Interviewer: The target is the DUF371 domain-containing protein from Ignisphaera.

Target sequence: MVIISKEYLEARGHPMIRALHTTTFEITKDSDIGPRGDCIIGVKLDRGVGELDEKFKNILRKDFSIVLIALYTEDNIGDIVIATGSSKLLLSDNRRIVVRKSSFIGPETLAIRANKAARDINREFIKRIQDTSIKIYIELYAIDLEDSINPRLNMLLKLM

Starting antibody Fv: VH: QVQLVESGGGVVQPGRSLRLSCAASGFTSFLDEEHWVRQAPGKGLEWVAVIFKILDLIRYADSVRGRFTISRDNSKNTLFLQVTSLRAEDTAVYYCAKEVMRRGRLYQYWGQGTPVTVSS VL: DIQMTQSPSTLSASVGDRVTITCRASQSVYSELAWYQQKPGKAPKLLIYKASSLASGVPSRFSGSGSGTEFTLTISSLQPDDFATYYCQQQDYSYTFGQGTKVDIK

A model of the two together, with the target as the first chain:
Amino acid sequence: MVIISKEYLEARGHPMIRALHTTTFEITKDSDIGPRGDCIIGVKLDRGVGELDEKFKNILRKDFSIVLIALYTEDNIGDIVIATGSSKLLLSDNRRIVVRKSSFIGPETLAIRANKAARDINREFIKRIQDTSIKIYIELYAIDLEDSINPRLNMLLKLM
Amino acid sequence: QVQLVESGGGVVQPGRSLRLSCAASGFTSFLDEEHWVRQAPGKGLEWVAVIFKILDLIRYADSVRGRFTISRDNSKNTLFLQVTSLRAEDTAVYYCAKEVMRRGRLYQYWGQGTPVTVSS
Amino acid sequence: DIQMTQSPSTLSASVGDRVTITCRASQSVYSELAWYQQKPGKAPKLLIYKASSLASGVPSRFSGSGSGTEFTLTISSLQPDDFATYYCQQQDYSYTFGQGTKVDIK
Repeated sequence: MVIISKEYLEARGHPMIRALHTTTFEITKDSDIGPRGDCIIGVKLDRGVGELDEKFKNILRKDFSIVLIALYTEDNIGDIVIATGSSKLLLSDNRRIVVRKSSFIGPETLAIRANKAARDINREFIKRIQDTSIKIYIELYAIDLEDSINPRLNMLLKLM
Repeated sequence: QVQLVESGGGVVQPGRSLRLSCAASGFTSFLDEEHWVRQAPGKGLEWVAVIFKILDLIRYADSVRGRFTISRDNSKNTLFLQVTSLRAEDTAVYYCAKEVMRRGRLYQYWGQGTPVTVSS
Repeated sequence: DIQMTQSPSTLSASVGDRVTITCRASQSVYSELAWYQQKPGKAPKLLIYKASSLASGVPSRFSGSGSGTEFTLTISSLQPDDFATYYCQQQDYSYTFGQGTKVDIK
């Protein structure tokens, strides 16, 4: 039916995480967050978007692809974000992963037309990760939808 | 912890059907995937089917496509395999397996298997 | 479906030996490969996923390598608990297993 690739990543929390940005969220290898880092929801990321597996990146470079992004803590507090791939994705930045509600693409952009930006992420999760000792577990599922006529996939795409 | 218990195997004649069940208990996550894997007597492992929790996406091995149906009942946390048009080569122990990510580590859980024998 | 070929089919080894098992895919499976251990009468146990990532609770003497069509499982110093049958499985599309490699006591 469809092609799926999975990625597993880790990051850490930080006391300065606010997650108030209305159009993006970002996870970064940087260890600190400045006062203007409203999109950052994780630090000390283990791999940036350019370091993801080639099968995973090939799926997201298709115009009819999606990514599911599961974010959670060790005690299973978390959220799920859904976003769209694009044939224009660069997937080349080695320090960050950025997800956007818009269709703007930079080297760090994992996916576009997301259903959630930083402010939309579960606030219990955001409160939980405001501590450098907290691990953030990141599961990414890239799904190729080309030639799919599955009614559930059509409904999911409309909700995006 | 996750525990898996298969049931529904038995001895059947060729061309008949069985419904295998896999009752699960314990931890679940948002993006679980569940498999059926079989092993004929004295032979290696053969993957049969998978269902992904995301969108109930399903795939089958070529050897069973069109004859077997994987499904689940989320309210009972139970995985099923409807096996139809059974052939002698379908004789095997059938395992269910579940894959979860927990605390940043990948875990797989397996049942003990349920035997299916197809003979006339 | 993608065909997976393991070699050798059987091998004899002593405790302390370095053991290497190879697995070849009929087409590229990228890094979507897992290794399993199975003992008689037991369900399989996951050792390695994504070609080289160690599964939870697996001793560090197990390692995996490779990408594309050729993959290797290595046991750096064989222990008594390691006498078993080992399977590779591609996870790129149809989750096909190899035929298995039985590791026996010499």

Designer: All structures and outcomes here come from computation, not from experiment.

Interviewer: Numbering each chain sequentially, what does light Lys50Tyr do?

Designer: Light Lys50, in CDR-L2, hydrogen-bonds to the backbone of target Lys6. The mutant ranks far lower than the starting design, which remains the incumbent. No reliable pose emerges, but a rigid ring may be unable to reproduce the flexible lysine's polar contact.

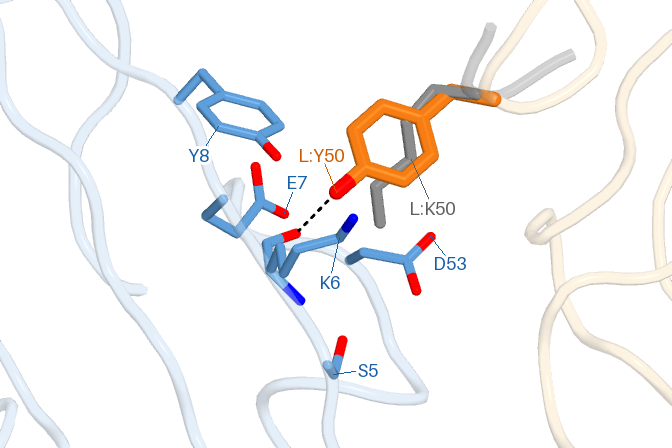
Light Lys50Tyr, with the old side chain gray, the new one orange, and target Ser5, Lys6, Glu7, Tyr8 and Asp53 blue. Throughout, dashed lines are the polar contacts of just the one model drawn; a bond that most other predictions lack is treated as absent in the text.

Interviewer: And light Lys50Trp?

Designer: This replaces the same partner of the target Lys6 backbone. It is a predicted loss, again with an uncertain pose. Tryptophan costs less than the smaller tyrosine, so bulk alone is an unlikely explanation; both lack the lysine's charged amine.

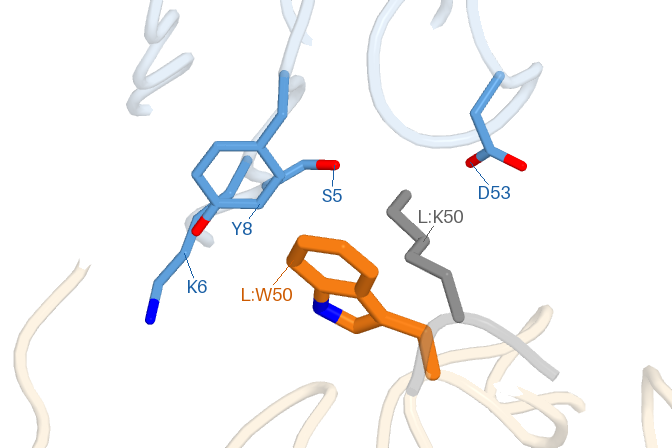
Light Lys50Trp beside target Ser5, Lys6, Tyr8 and Asp53.

Interviewer: What about heavy Leu31Phe?

Designer: Heavy Leu31, in CDR-H1, rests against target Tyr141. The substitution is predicted to improve binding, and this mutant becomes the incumbent. Phenylalanine contacts target Leu68, Ala70, Glu139 and Tyr141, and its backbone hydrogen-bonds to that tyrosine. Broader coverage of these strands probably outweighs a lost contact between heavy Leu55 and target Leu153.

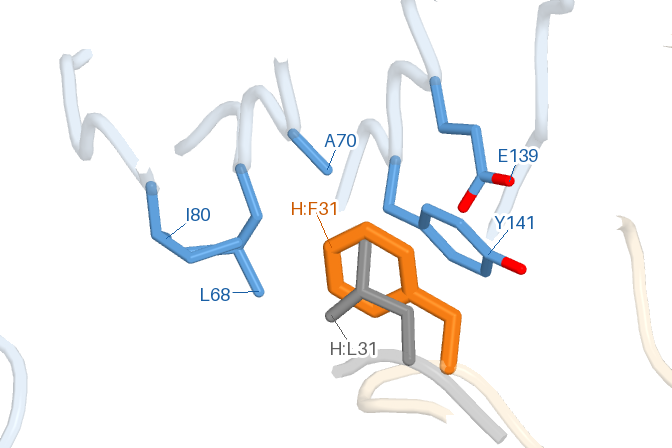
Heavy Leu31Phe among target Leu68, Ala70, Ile80, Glu139 and Tyr141.

Interviewer: How does light Tyr30Glu/Lys50Tyr fare?

Designer: Light Tyr30, in CDR-L1, lies against target Lys55. In this incumbent, light Lys50 has a salt bridge to target Asp53 as well as its bond to the target Lys6 backbone. The pair is a large predicted loss and is dropped. The model cannot place it with confidence. Light Lys50Tyr was already costly alone, so the glutamate's share is unknown.

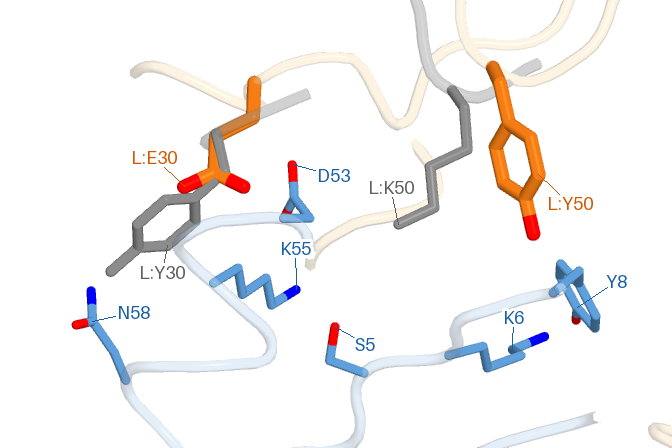
Light Tyr30Glu/Lys50Tyr with target Lys6, Tyr8, Asp53, Lys55 and Asn58.

Interviewer: What happens with light Glu32Asp?

Designer: Light Glu32, in CDR-L1, touches target Lys55 but sits near the like charge of target Asp53. The mutant ranks about level, so the incumbent stays. The shorter aspartate forms a salt bridge with target Lys55, while light Lys50 loses its bond to the target Lys6 backbone. The two effects may cancel.

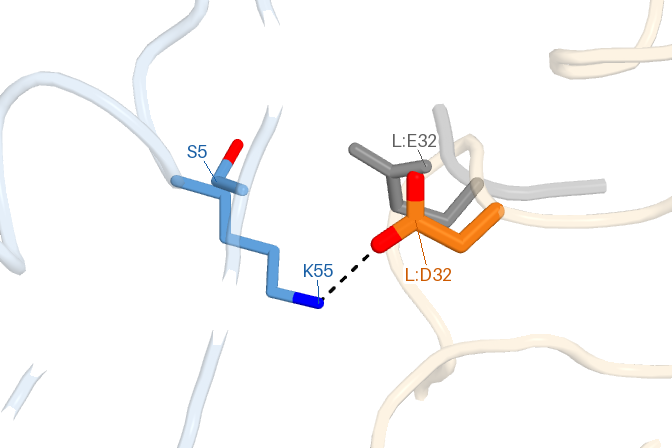
Light Glu32Asp near target Ser5 and Lys55.

Interviewer: And heavy Glu33Tyr/Gly104Tyr?

Designer: Heavy Glu33, in CDR-H1, forms a salt bridge with target Lys6, and the backbone of heavy Gly104, in CDR-H3, hydrogen-bonds to target Tyr8. By the model, this mutant is far less likely to bind, and it is set aside. There is no dependable pose to inspect. Removing the charge pair or crowding the glycine's space could be responsible, and the two cannot be separated.

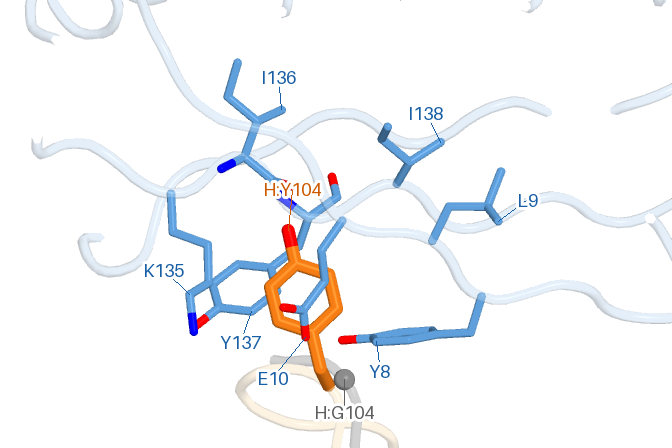
Heavy Gly104Tyr, laid onto the earlier design's pose, with target Tyr8, Leu9, Glu10 and Tyr137.

Interviewer: What does heavy Arg103Lys change?

Designer: Heavy Arg103, in CDR-H3, lies against target Glu74 and Tyr137 and hydrogen-bonds to the glutamate's backbone. Predicted binding is essentially unchanged, and arginine stays. Lysine keeps both neighbours and trades the hydrogen bond for a salt bridge to target Glu74, so either long, positive side chain seems to serve.

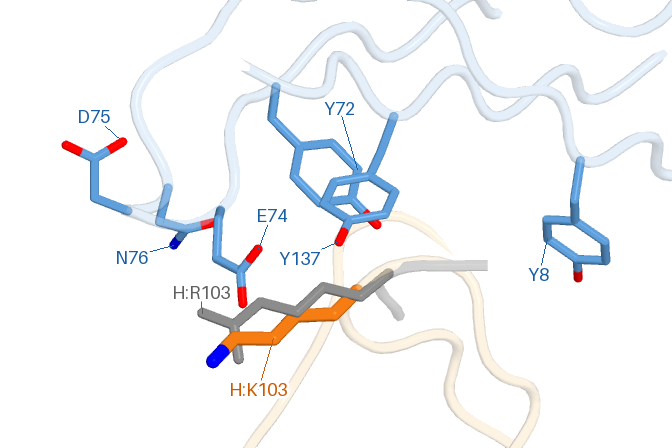
Heavy Arg103Lys with target Tyr72, Glu74, Asn76 and Tyr137.

Interviewer: What about heavy Asp56Gly/Arg105Ile?

Designer: Heavy Asp56, in CDR-H2, sits against target Arg152 in a salt bridge, while heavy Arg105, in CDR-H3, has no consistent target partner. The mutant ranks alongside the incumbent and is not adopted. Glycine only grazes target Asn150, isoleucine finds no partner, and heavy Leu55 regains target Leu153. Either the salt bridge contributes little or other changes offset its removal.

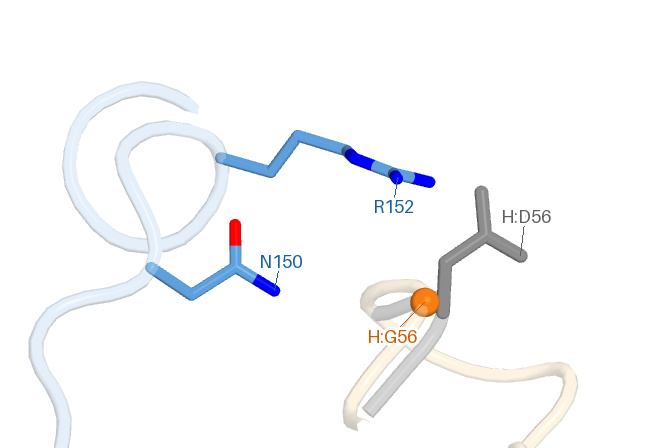
Heavy Asp56Gly near target Asn150 and Arg152.

Interviewer: How does heavy Phe31Pro compare?

Designer: Heavy Phe31 covers target Leu68, Ala70, Glu139 and Tyr141, with a backbone hydrogen bond to the tyrosine. Proline is expected to hurt, so phenylalanine stays. Proline makes no lasting target contact, and heavy Phe30 loses target Ile80. Contacts gained elsewhere, including heavy Ile54 with target Tyr141, do not compensate. Proline's short reach and constrained backbone plausibly disengage this part of the loop.

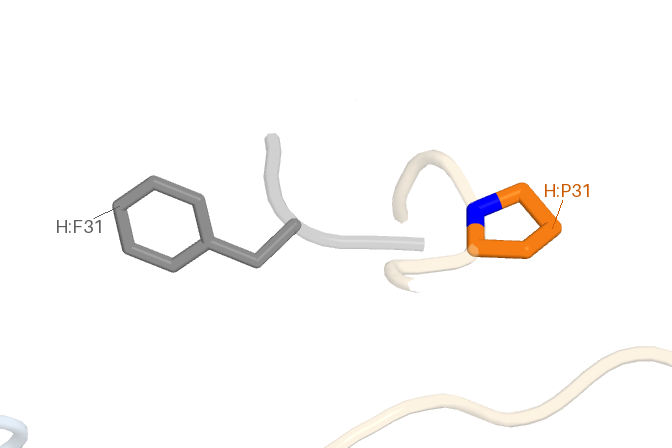
Heavy Phe31Pro, with the old binder laid onto the new pose and no target residue close enough to draw.

Interviewer: And heavy Asp56His?

Designer: This replaces the aspartate paired with target Arg152. The result is a predicted tie, leaving the incumbent in place. Histidine has no stable target contact, and heavy Phe31 loses its backbone bond to target Tyr141. The salt bridge again looks dispensable, as charge pairs exposed to water often are.

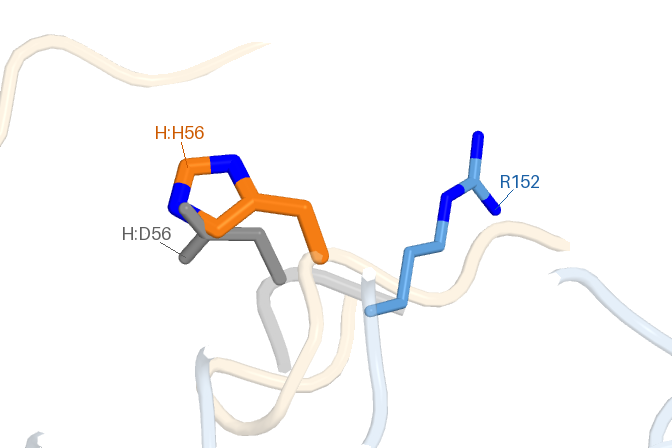
Heavy Asp56His beside target Arg152.

Interviewer: What does light Lys50Asp do?

Designer: The lysine engages both target Asp53 and the target Lys6 backbone. Reversing its charge is predicted to impair binding, so it is retained. Aspartate holds no steady contact; elsewhere, heavy Leu55 gains target Leu153 and heavy Asp56 loses its packing against target Arg152. The likely problem is that a carboxylate can neither donate the hydrogen bond nor pair with another acid.

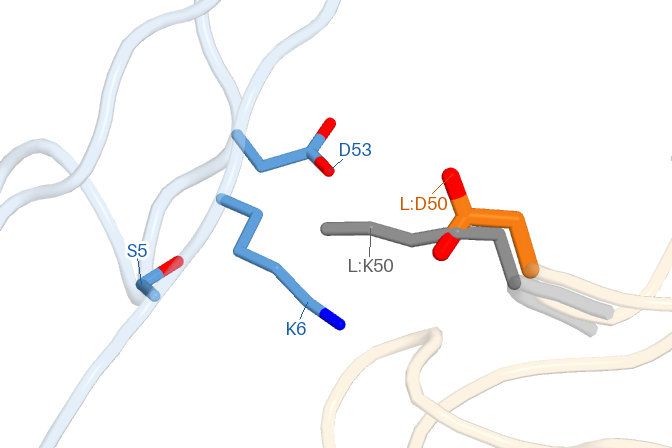
Light Lys50Asp with target Ser5, Lys6 and Asp53.

Interviewer: What about heavy Arg105Ile alone?

Designer: The arginine has no regular contact with the target. The mutant ranks about the same and is not carried forward. Isoleucine is equally unengaged, which probably explains the tolerance. Light Tyr30 gains a hydrogen bond to target Asn58, while heavy Phe31 loses its own to target Tyr141.

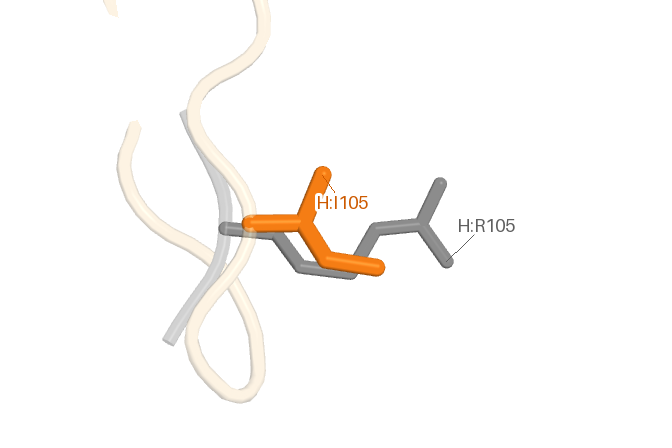
Heavy Arg105Ile, with no target residue near enough to be drawn.

Interviewer: How about heavy Arg102Trp/light Tyr30Gln?

Designer: Heavy Arg102, in CDR-H3, has no settled target partner, and light Tyr30 leans on target Lys55. This mutant ranks lower, and the incumbent holds. Tryptophan reaches target Asn76, while glutamine keeps contact with target Lys55 and hydrogen-bonds to its backbone. These added contacts do not explain the loss, and neither substitution can be singled out.

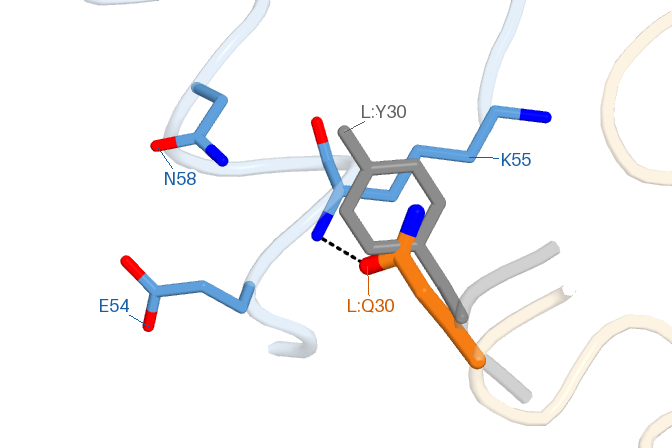
Light Tyr30Gln near target Glu54, Lys55 and Asn58.

Interviewer: And heavy Phe30Trp/Asp56Gly?

Designer: Heavy Phe30, in CDR-H1, sits against target Ile80, and heavy Asp56 pairs with target Arg152. The combination is expected to be neutral, so neither substitution is kept. Tryptophan still meets target Ile80, while glycine only brushes target Arg152. The larger ring apparently does much the same hydrophobic job.

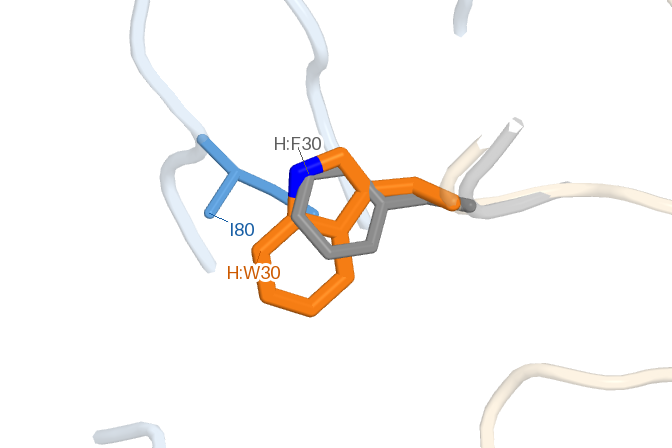
Heavy Phe30Trp beside target Ile80.

Interviewer: What happens with heavy Phe31Lys?

Designer: The phenylalanine spans target Leu68, Ala70, Glu139 and Tyr141. Lysine is a predicted gain and gives the new incumbent. It keeps contact with target Glu139 and Tyr141 and adds a salt bridge to that glutamate, while heavy Ile54 also picks up the tyrosine. Target Leu68, Ala70 and the backbone hydrogen bond are given up. The position seems to reward reaching both target Glu139 and Tyr141, which leucine and proline do not, with complementary charge perhaps worth more than wider packing.

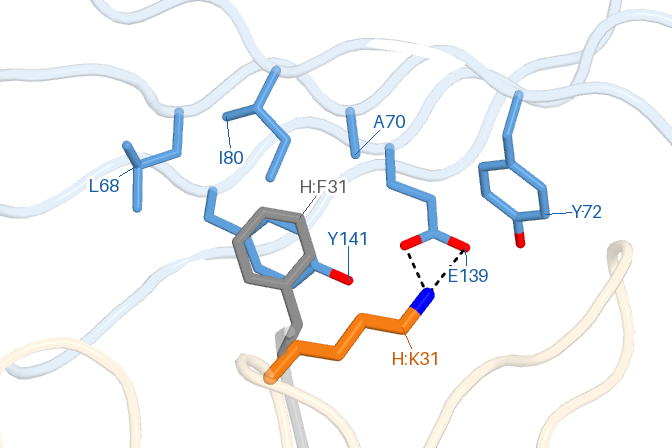
Heavy Phe31Lys among target Leu68, Ala70, Tyr72, Ile80, Glu139 and Tyr141.

Interviewer: What about light Lys50Glu/Asp92Asn?

Designer: Light Lys50 still engages target Lys6 and Asp53. Light Asp92, in CDR-L3, holds target Lys55 through packing, a salt bridge and a backbone hydrogen bond. The mutant ranks far lower and is discarded. Glutamate puts a negative charge near target Asp53, and asparagine still touches and hydrogen-bonds to target Lys55 but cannot pair with its charge. Light Tyr93 gains target Ile3, while heavy Arg103 loses a salt bridge to target Glu74. Poorer charge matching is the probable cause, though each substitution's share is unknown.

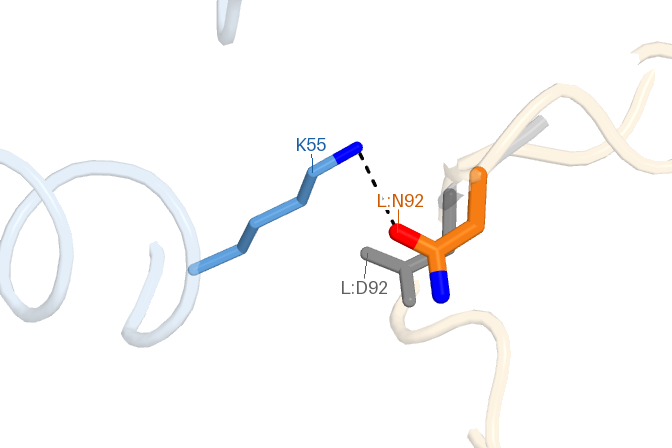
Light Asp92Asn beside target Lys55.

Interviewer: And light Ser53Asn/Tyr93Gln?

Designer: Light Ser53, in CDR-L2, has no persistent target contact, and light Tyr93, in CDR-L3, touches target Met1. The mutant ranks higher and becomes the incumbent. Neither new residue engages the target consistently, so the contacts leave the gain unexplained, and the credit belongs only to the pair.

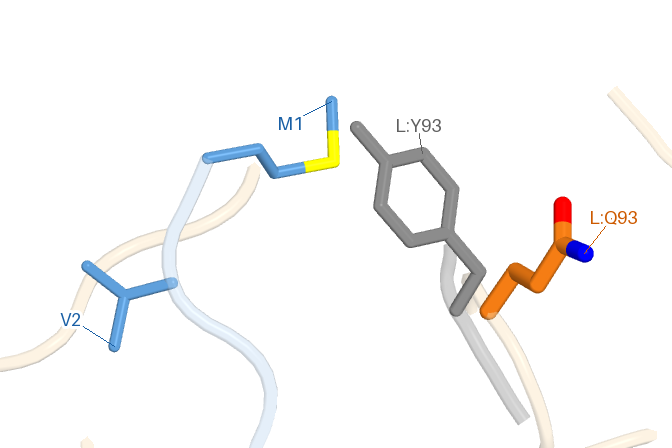
Light Tyr93Gln near target Met1 and Val2.

Interviewer: Which design is best overall?

Designer: The one carrying heavy Leu31Lys, reached by way of phenylalanine, and light Ser53Asn/Tyr93Gln. It ranks far higher than the start, and its interface is predicted with confidence.

Final design: VH: QVQLVESGGGVVQPGRSLRLSCAASGFTSFKDEEHWVRQAPGKGLEWVAVIFKILDLIRYADSVRGRFTISRDNSKNTLFLQVTSLRAEDTAVYYCAKEVMRRGRLYQYWGQGTPVTVSS VL: DIQMTQSPSTLSASVGDRVTITCRASQSVYSELAWYQQKPGKAPKLLIYKASNLASGVPSRFSGSGSGTEFTLTISSLQPDDFATYYCQQQDQSYTFGQGTKVDIK

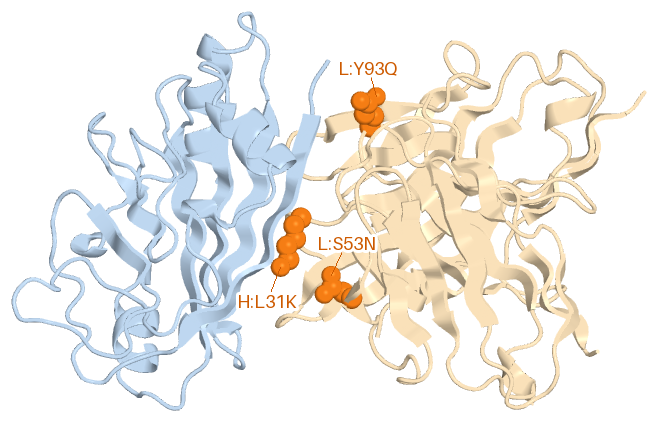
The whole final complex, with the target pale blue, the binder pale orange and the side chains that differ from the start as orange spheres.

Interviewer: What does this target want from a binder?

Designer: The predictions favor matched charges around hydrophobic contacts on the target's strands. The clearest preferences are lysine at heavy 31, facing target Glu139 and Tyr141, and lysine at light 50, facing target Asp53 and the Lys6 backbone. The best design also keeps heavy Glu33 and Glu99 paired with target Lys6, and light Asp92 with target Lys55, although no mutant isolates those acids. Heavy 103 accepts arginine or lysine beside target Glu74.

For packing, an aromatic ring at heavy 30 meets target Ile80, and light Tyr30 lies along target Lys55. Heavy Phe52, Ile54, Leu55 and Leu57 together cover target Val2, Ile4, Tyr141, Ile143 and Leu156, while heavy Met101 meets target Tyr8 and Glu139; alternatives to those five binder residues are untested. Heavy 56 and 105 look tolerant, and light Asn53 with Gln93 is favored for no visible reason.

The predictions disfavor aromatic or acidic residues at light 50, proline at heavy 31, tyrosines together at heavy 33 and 104, and heavy Trp102 combined with light Gln30. They reward a side chain whose charge and reach suit its partner more reliably than one that simply adds contacts.